Biochemist: The target is the nucleoside diphosphate kinase regulator from Burkholderiaceae: MTATKTNTATLYLTELDVTRLERIASRADSAQLEDMLDSLLARATIVAPEEIPTDVVTMNTRLVCNLPGEQAPRNWTLVYPDAADFDAGRLSVLSPVGQALLGARAGQTVSYRLPDGREQQVSVAGIAFQPEASGQYTL

The starting design is a 69-residue minibinder: SLFLLLFRAAYDSKDSKAARELALKPLVEGNGDPDDEEDQRRFIEFFRKLAEKNPLARKIFEEAEKADQ

This is the structural model for those sequences.
Amino acid sequence: MTATKTNTATLYLTELDVTRLERIASRADSAQLEDMLDSLLARATIVAPEEIPTDVVTMNTRLVCNLPGEQAPRNWTLVYPDAADFDAGRLSVLSPVGQALLGARAGQTVSYRLPDGREQQVSVAGIAFQPEASGQYTL
Amino acid sequence: SLFLLLFRAAYDSKDSKAARELALKPLVEGNGDPDDEEDQRRFIEFFRKLAEKNPLARKIFEEAEKADQ
């Protein structure tokens, strides 16, 4: 008997994002990306892009983040590795913080590890642009 | 190691948000896995190139090199 399901932390991924990430992992021989995908897919609810909740961080989502010790929030766009560019605010999904942010919801705090082993948190203060919420389902 | 000394010198700098930015840039772009020697080399090379043009990066790099001795 399944006693209770809670969906307050349901992890959503779009079908397109999964397909693209799997293709990139296969071509780039990226064990890191494959491990990330395996972990996410074990718990994810995969939906069509048209069905993703508007508060989910998807690929190419621009989000507003708060980092510990910083008064001003940061604007980051979660991107595929080839498009990463710190000065443009484009955060690689392969980075530890990027891996933690994929599938996160506005209002959540996620954790990632720094190179020296410290745990750091990042808060998703909001979503400034989600492609799917703007009708851009294939961006 | 020089990798960790550079990371800490930049990320934990009291003096400047600019120093923290120098540490974040390679991390955001997917470098700096402590278990990957090639990532560590890329992180160090990033700082070495930056030190040629950026006085803050130069200061951090030189301090990390002294500490690594």

How does it sit?

Structural biologist: Every structure and binding change here is computed, not measured. On the binder's first helix, F3, L4, F7 and Y11 cover the target's L114–D116 stretch, while R8 and D12 form salt bridges with target D116 and R118. On its second helix, L24, K25, V28 and E29 surround target F86, and E21 pairs with target R74.

Biochemist: Does F7W/D12S/L27F push affinity up or down?

Structural biologist: Sharply down, as predicted. Binder F7 and L27 lie against target P115, where larger rings may not fit, and serine cannot keep D12's salt bridge. The mutant has no reliable placement, so these are inferences.

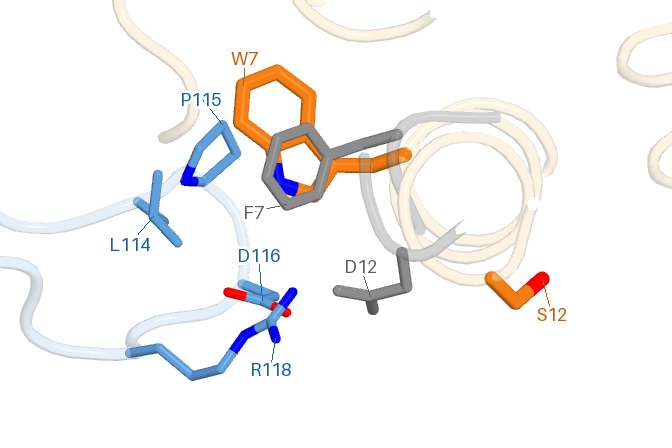
F7W/D12S overlaid on the earlier pose near target L114–D116 and R118, with old side chains gray, new ones orange and target residues blue. Only one of the repeated predictions is pictured each time, with dashes for its possible hydrogen bonds; the text counts only contacts that most of the models share.

Biochemist: With F7Y/N31T, would binding get stronger?

Structural biologist: Yes, much stronger in the model, making this the incumbent. Binder Y7 keeps target P115 and D116 but loses L114, T31 grazes target Q32 and L94, and binder Y11 gains target Q120. These small shifts hardly explain so large a gain.

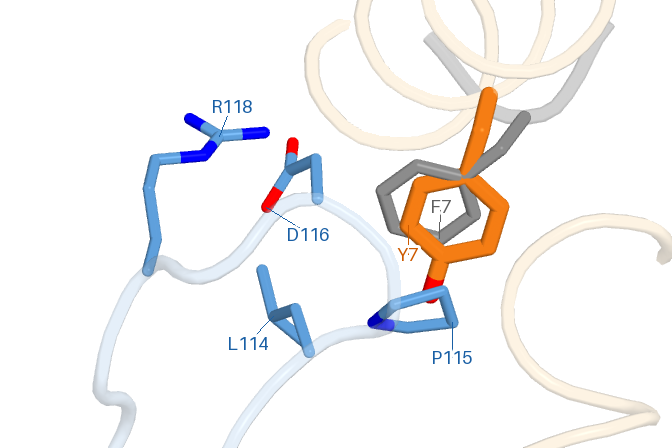
F7Y beside target L114, P115 and D116.

Biochemist: Sum up the effect of R8M/D12R/V28L/T31P.

Structural biologist: A steep predicted decline, with no dependable pose. The substitutions remove the binder's salt bridges to target D116 and R118, and the new arginine may repel R118.

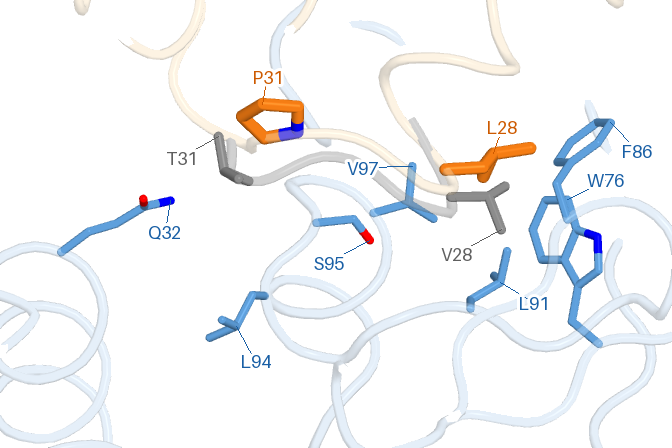
V28L/T31P with target Q32, W76, F86 and L91.

Biochemist: Tell me whether L24I/G30Y/D33G/Q40M improves affinity.

Structural biologist: No, computed affinity plunges, and the docking is uncertain. Binder L24 rests on target L67 and F86, and G30 skims target S92, L94 and S95. Altered branching or added bulk could disturb either fit.

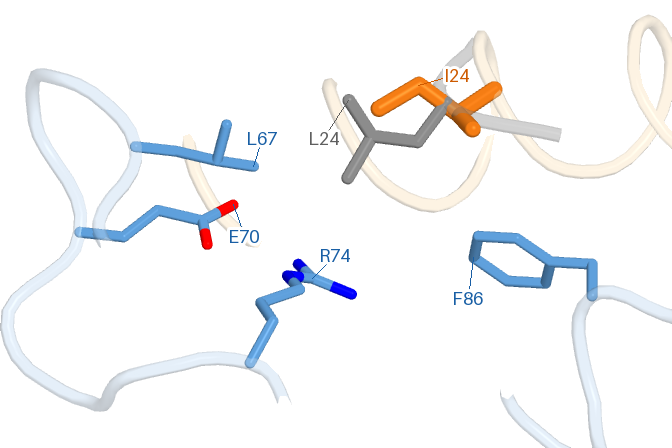
L24I overlaid on the earlier pose near target L67 and F86.

Biochemist: Up, down or flat for L24F/D33E?

Structural biologist: Down, by prediction. Binder F24 keeps target L67 and F86 and adds R74, while E33 still meets target Q32. The contacts leave the loss unexplained.

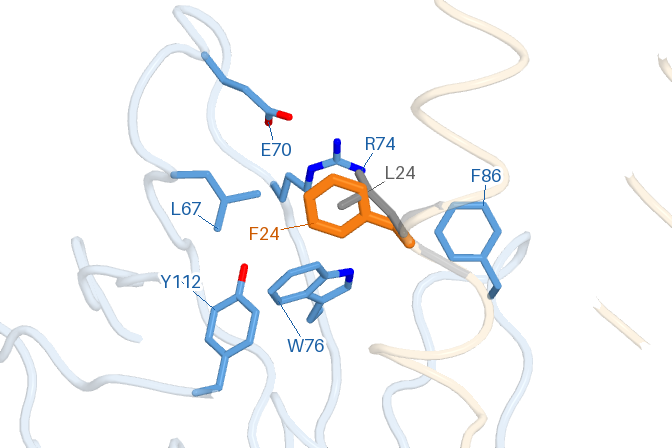
L24F among target L67, R74 and F86.

Biochemist: Which way does Y7F/R8S/N54D move affinity?

Structural biologist: Up in the model, and all three carry forward. Binder F7 regains target L114, while D54 makes no lasting contact. S8 replaces the salt bridge to target D116 with a hydrogen bond and removes a positive charge beside target R118, plausibly easing repulsion.

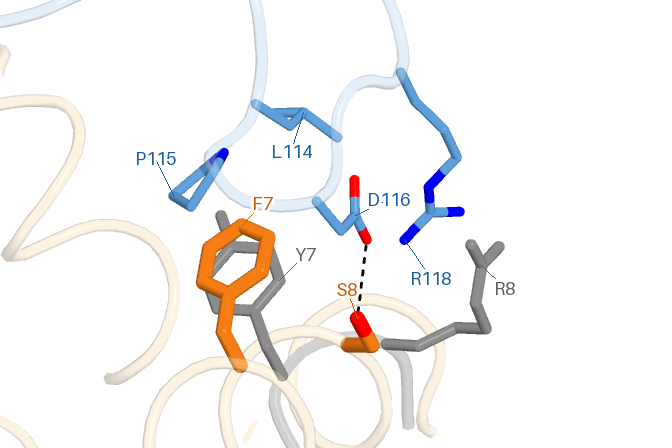
Y7F/R8S beside target L114, D116 and R118.

Biochemist: Would F3L/F7L/L27M/E29A strengthen binding?

Structural biologist: No, it is expected to weaken greatly. Binder L3 loses target P115, L7 keeps only P115, and A29 gives up the hydrogen bond to target F86's backbone. M27 adds target P96 and Y112, apparently without compensating.

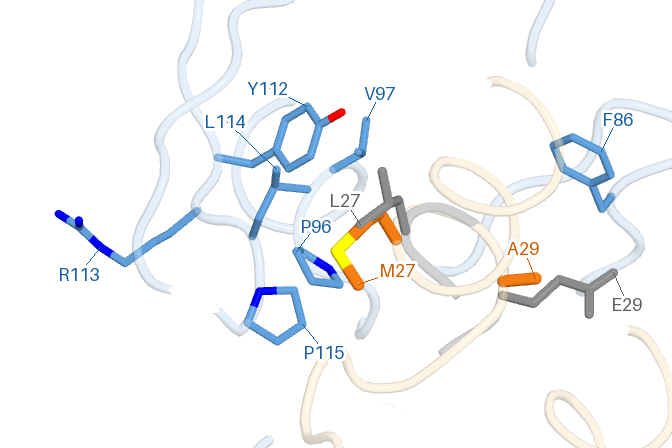
L27M/E29A with target F86, P96, Y112 and P115.

Biochemist: Briefly, what follows from S8R/Y11E/T31D?

Structural biologist: A predicted decline. Binder R8 recovers its salt bridge to target D116 but again sits near positive R118. E11 still hydrogen-bonds to target Q120 yet loses the ring's packing against L114, and D31 only brushes the target.

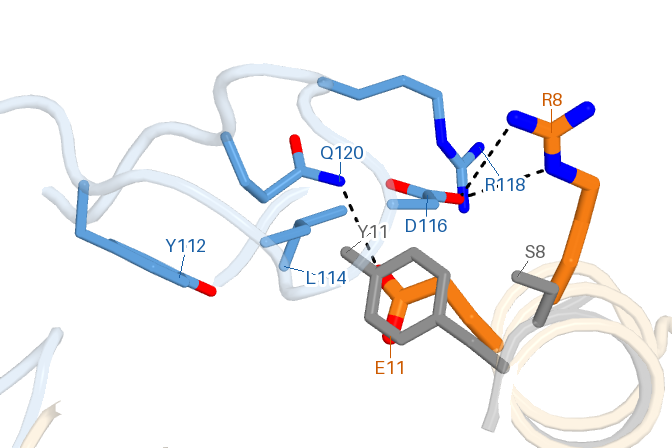
Y11E/S8R near target L114, D116, R118 and Q120.

Biochemist: Does D39E/Q40N/F46D/L56A improve affinity?

Structural biologist: Yes, modelled affinity improves, and this becomes the incumbent. These positions, in the binder's third and fourth helices, have no persistent target contact before or after. Binder R20 gains a salt bridge to target E70 while some other contacts lapse, so the effect is presumably indirect.

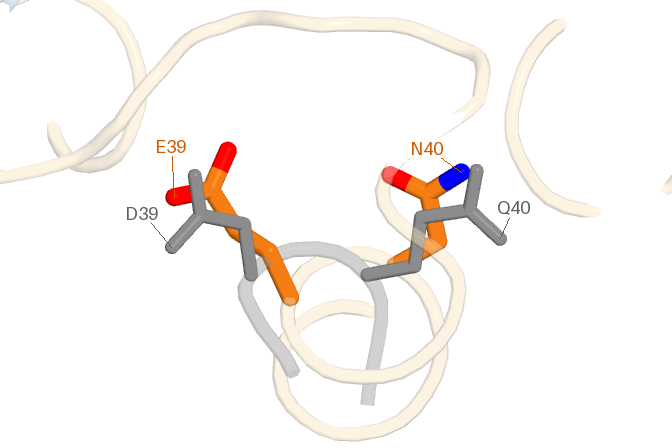
D39E/Q40N, with no target residue close enough to draw.

Biochemist: Is F3S/S8G/Y11E/V28L up, down or flat?

Structural biologist: Down, as computed. The binder's first helix loses F3's contact with target P115, S8's hydrogen bond to target D116 and Y11's hold on target L114 and Q120. Binder L28 keeps valine's contacts and adds target V97.

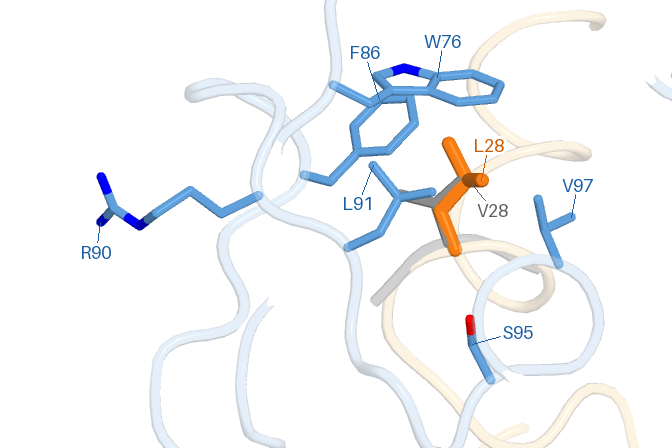
V28L among target W76, F86, L91 and V97.

Biochemist: Does L27N/E29Q raise or lower affinity?

Structural biologist: It lowers predicted affinity. Both residues keep their hydrogen bonds to the target backbone, but N27 trades target L114 and P115 for Y112, and Q29 loses target A84. A polar amide probably covers that nonpolar patch less well than leucine.

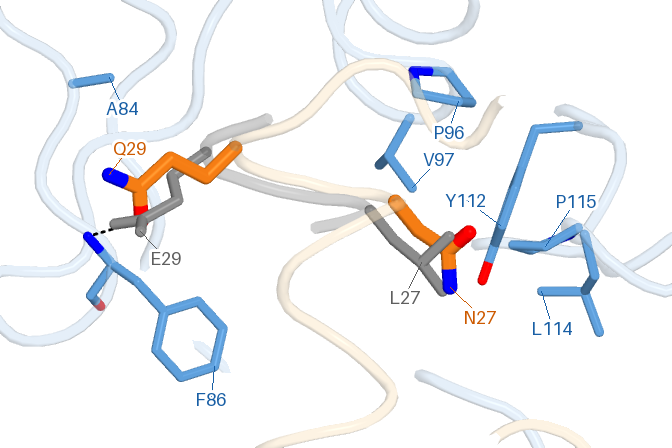
L27N/E29Q with target A84, F86, Y112, L114 and P115.

Biochemist: Would a binder carrying F3Y/L4M/E21K/L24Q hold more tightly?

Structural biologist: No, far less tightly, the model suggests. Binder M4 keeps its contacts, but Y3 only grazes target P115. K21 and Q24 disengage, giving up the salt bridge to target R74 and packing against L67 and F86.

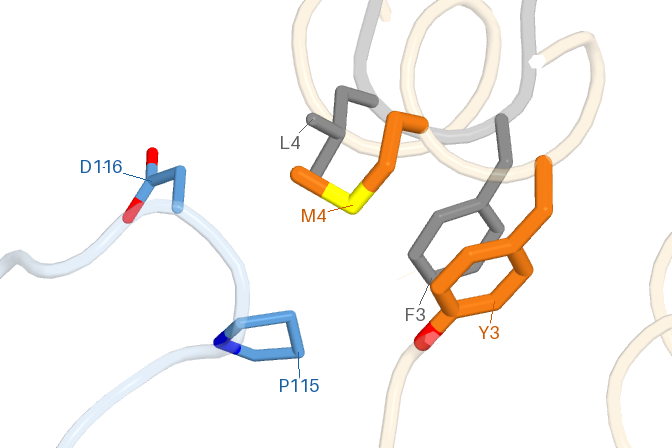
L4M/F3Y beside target P115 and D116.

Biochemist: Give a short verdict on E21D/P34L.

Structural biologist: A computed decline. Binder D21 still reaches target R74 and F86, and L34 still meets target P115. However, binder F7 loses target D116 and L27 loses target P115, perhaps reflecting a small shift in seating.

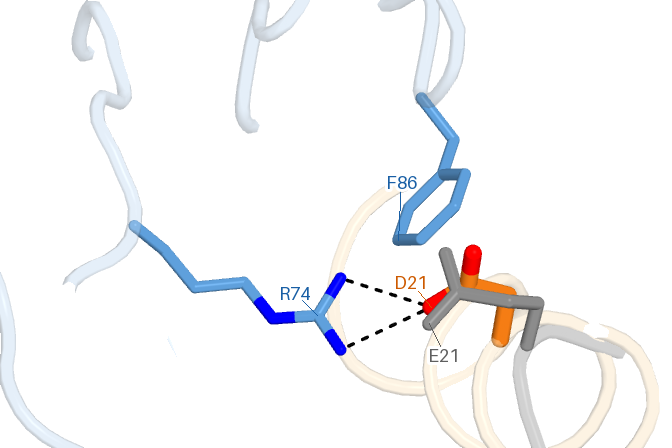
E21D beside target R74 and F86.

Biochemist: Is affinity improved by F7P/G32N?

Structural biologist: No, it is predicted to fall steeply. Binder P7 retains target P115 but loses L114 and D116, and N32 loses glycine's faint contacts. Proline, lacking a backbone amide hydrogen, may also distort the first helix.

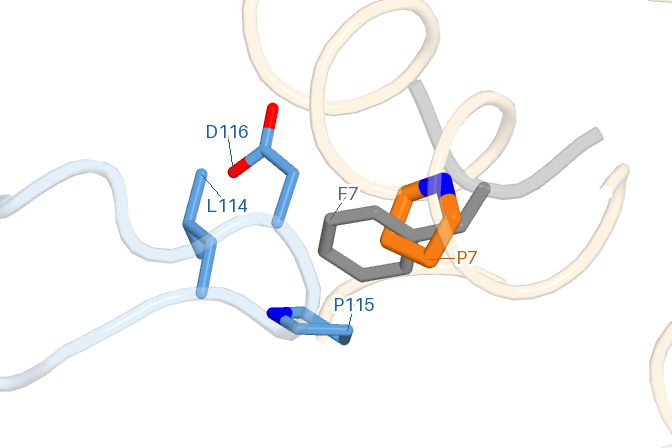
F7P near target L114, P115 and D116.

Biochemist: Up, down or flat with S13N/L24I?

Structural biologist: Far down in the prediction, with no trustworthy pose. Binder S13 is a loop residue without stable target contact, so suspicion falls on L24I. Isoleucine branches nearer the backbone and may fit target L67 and F86 poorly, though neither mutant containing it isolates it.

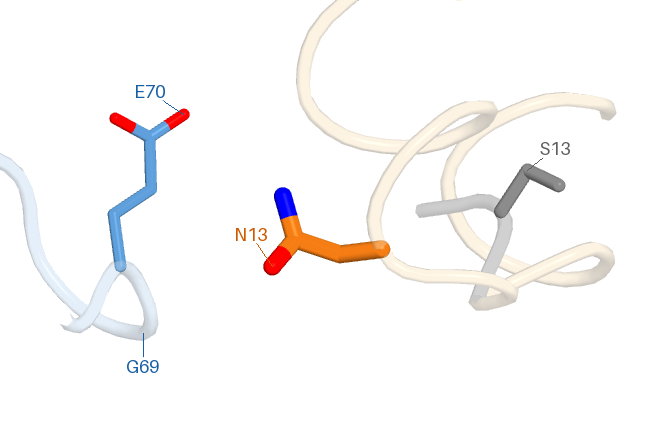
S13N overlaid on the earlier pose near target G69 and E70.

Biochemist: Does F7Y/S8Q/E29N send affinity up or down?

Structural biologist: Neither, it seems from the model, so the incumbent stays. Binder Y7 keeps only target P115, and Q8 loses the hydrogen bond to target D116. N29 moves its hydrogen bond from the backbone of target F86 to that of S92, and binder V28 gains target V97, possibly offsetting the losses.

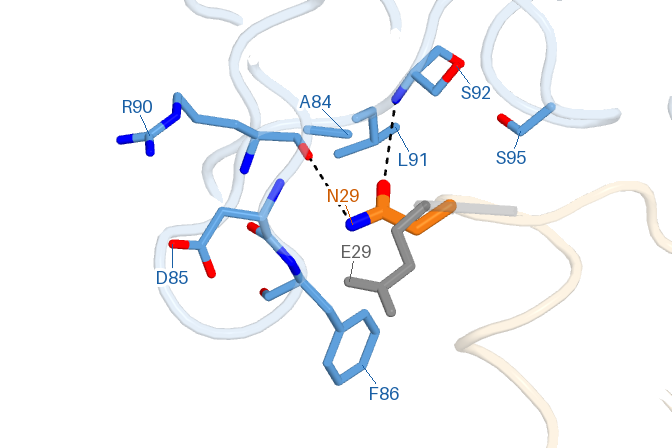
E29N near target A84, F86 and S92.

Biochemist: Would binding strengthen with F7K/E21Q/G32S?

Structural biologist: No, expected binding weakens greatly. Binder K7 and S32 scarcely reach target P115, so the ring's packing is gone. Q21 also reduces the salt bridge with target R74 to a hydrogen bond.

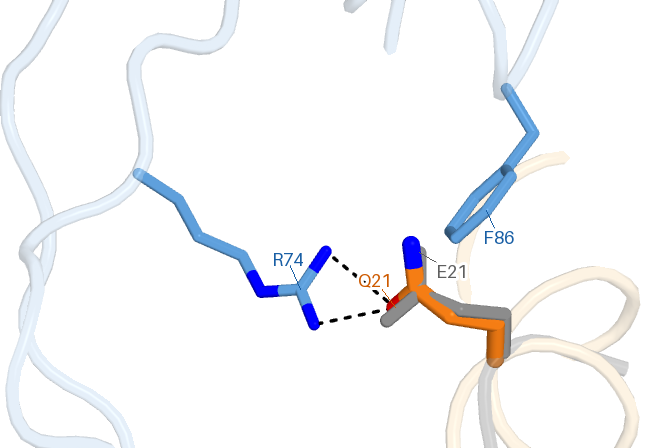
E21Q beside target R74 and F86.

Biochemist: In brief, what does L4F/S8Y/K25Y do?

Structural biologist: It brings a large predicted decline and no credible pose. Binder L4 and S8 meet target D116, and K25 lies against target F86. Three new rings may crowd those sites.

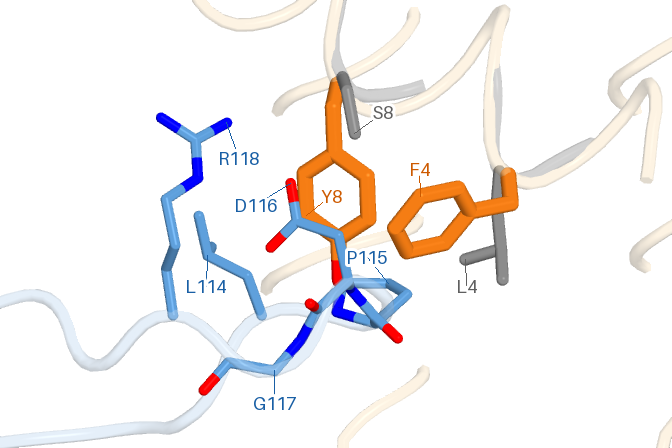
S8Y/L4F overlaid on the earlier pose near target P115, D116 and R118.

Biochemist: Which design is best overall?

Structural biologist: The incumbent carrying R8S/N31T/D39E/Q40N/F46D/N54D/L56A, with position 7 back to phenylalanine: SLFLLLFSAAYDSKDSKAARELALKPLVEGTGDPDDEEENRRFIEDFRKLAEKDPAARKIFEEAEKADQ

Its interface is confidently modelled, and its predicted binding is far better than the starting design's.

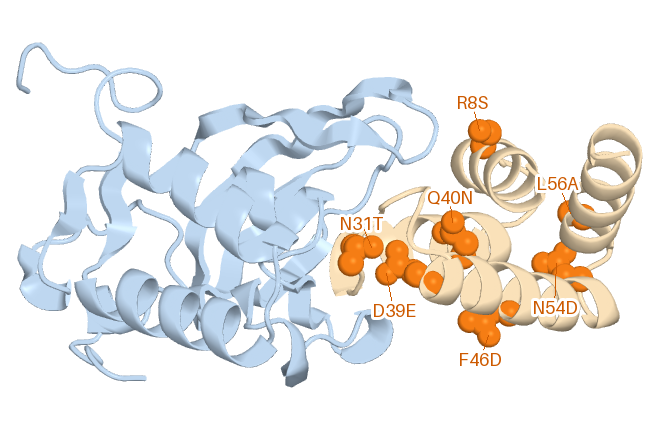
The final complex, target pale blue and binder pale orange, with side chains changed from the start as orange spheres.

Biochemist: What does this target want from a binder?

Structural biologist: The substitutions come in groups, so individual preferences are inferred. The predictions favor covering two nonpolar patches: target L114 and P115 with binder F3, L4, F7, Y11 and L27, and the surface around target F86 with binder L24 and V28. Position 7 suits phenylalanine or tyrosine, and position 24 suits leucine. The backbones of binder L27 and V28 add hydrogen bonds to target S92, S95 and V97.

Around these patches, the predictions favor serine at binder position 8 facing target D116, acidic D12 and E21 facing target R118 and R74, and a hydrogen-bonding side chain at binder position 29. They disfavor stripping the first helix's rings, putting proline in that helix, adding bulky rings at the interface, making positions 24 or 27 polar, and neutralizing or reversing the acids that face the target's arginines.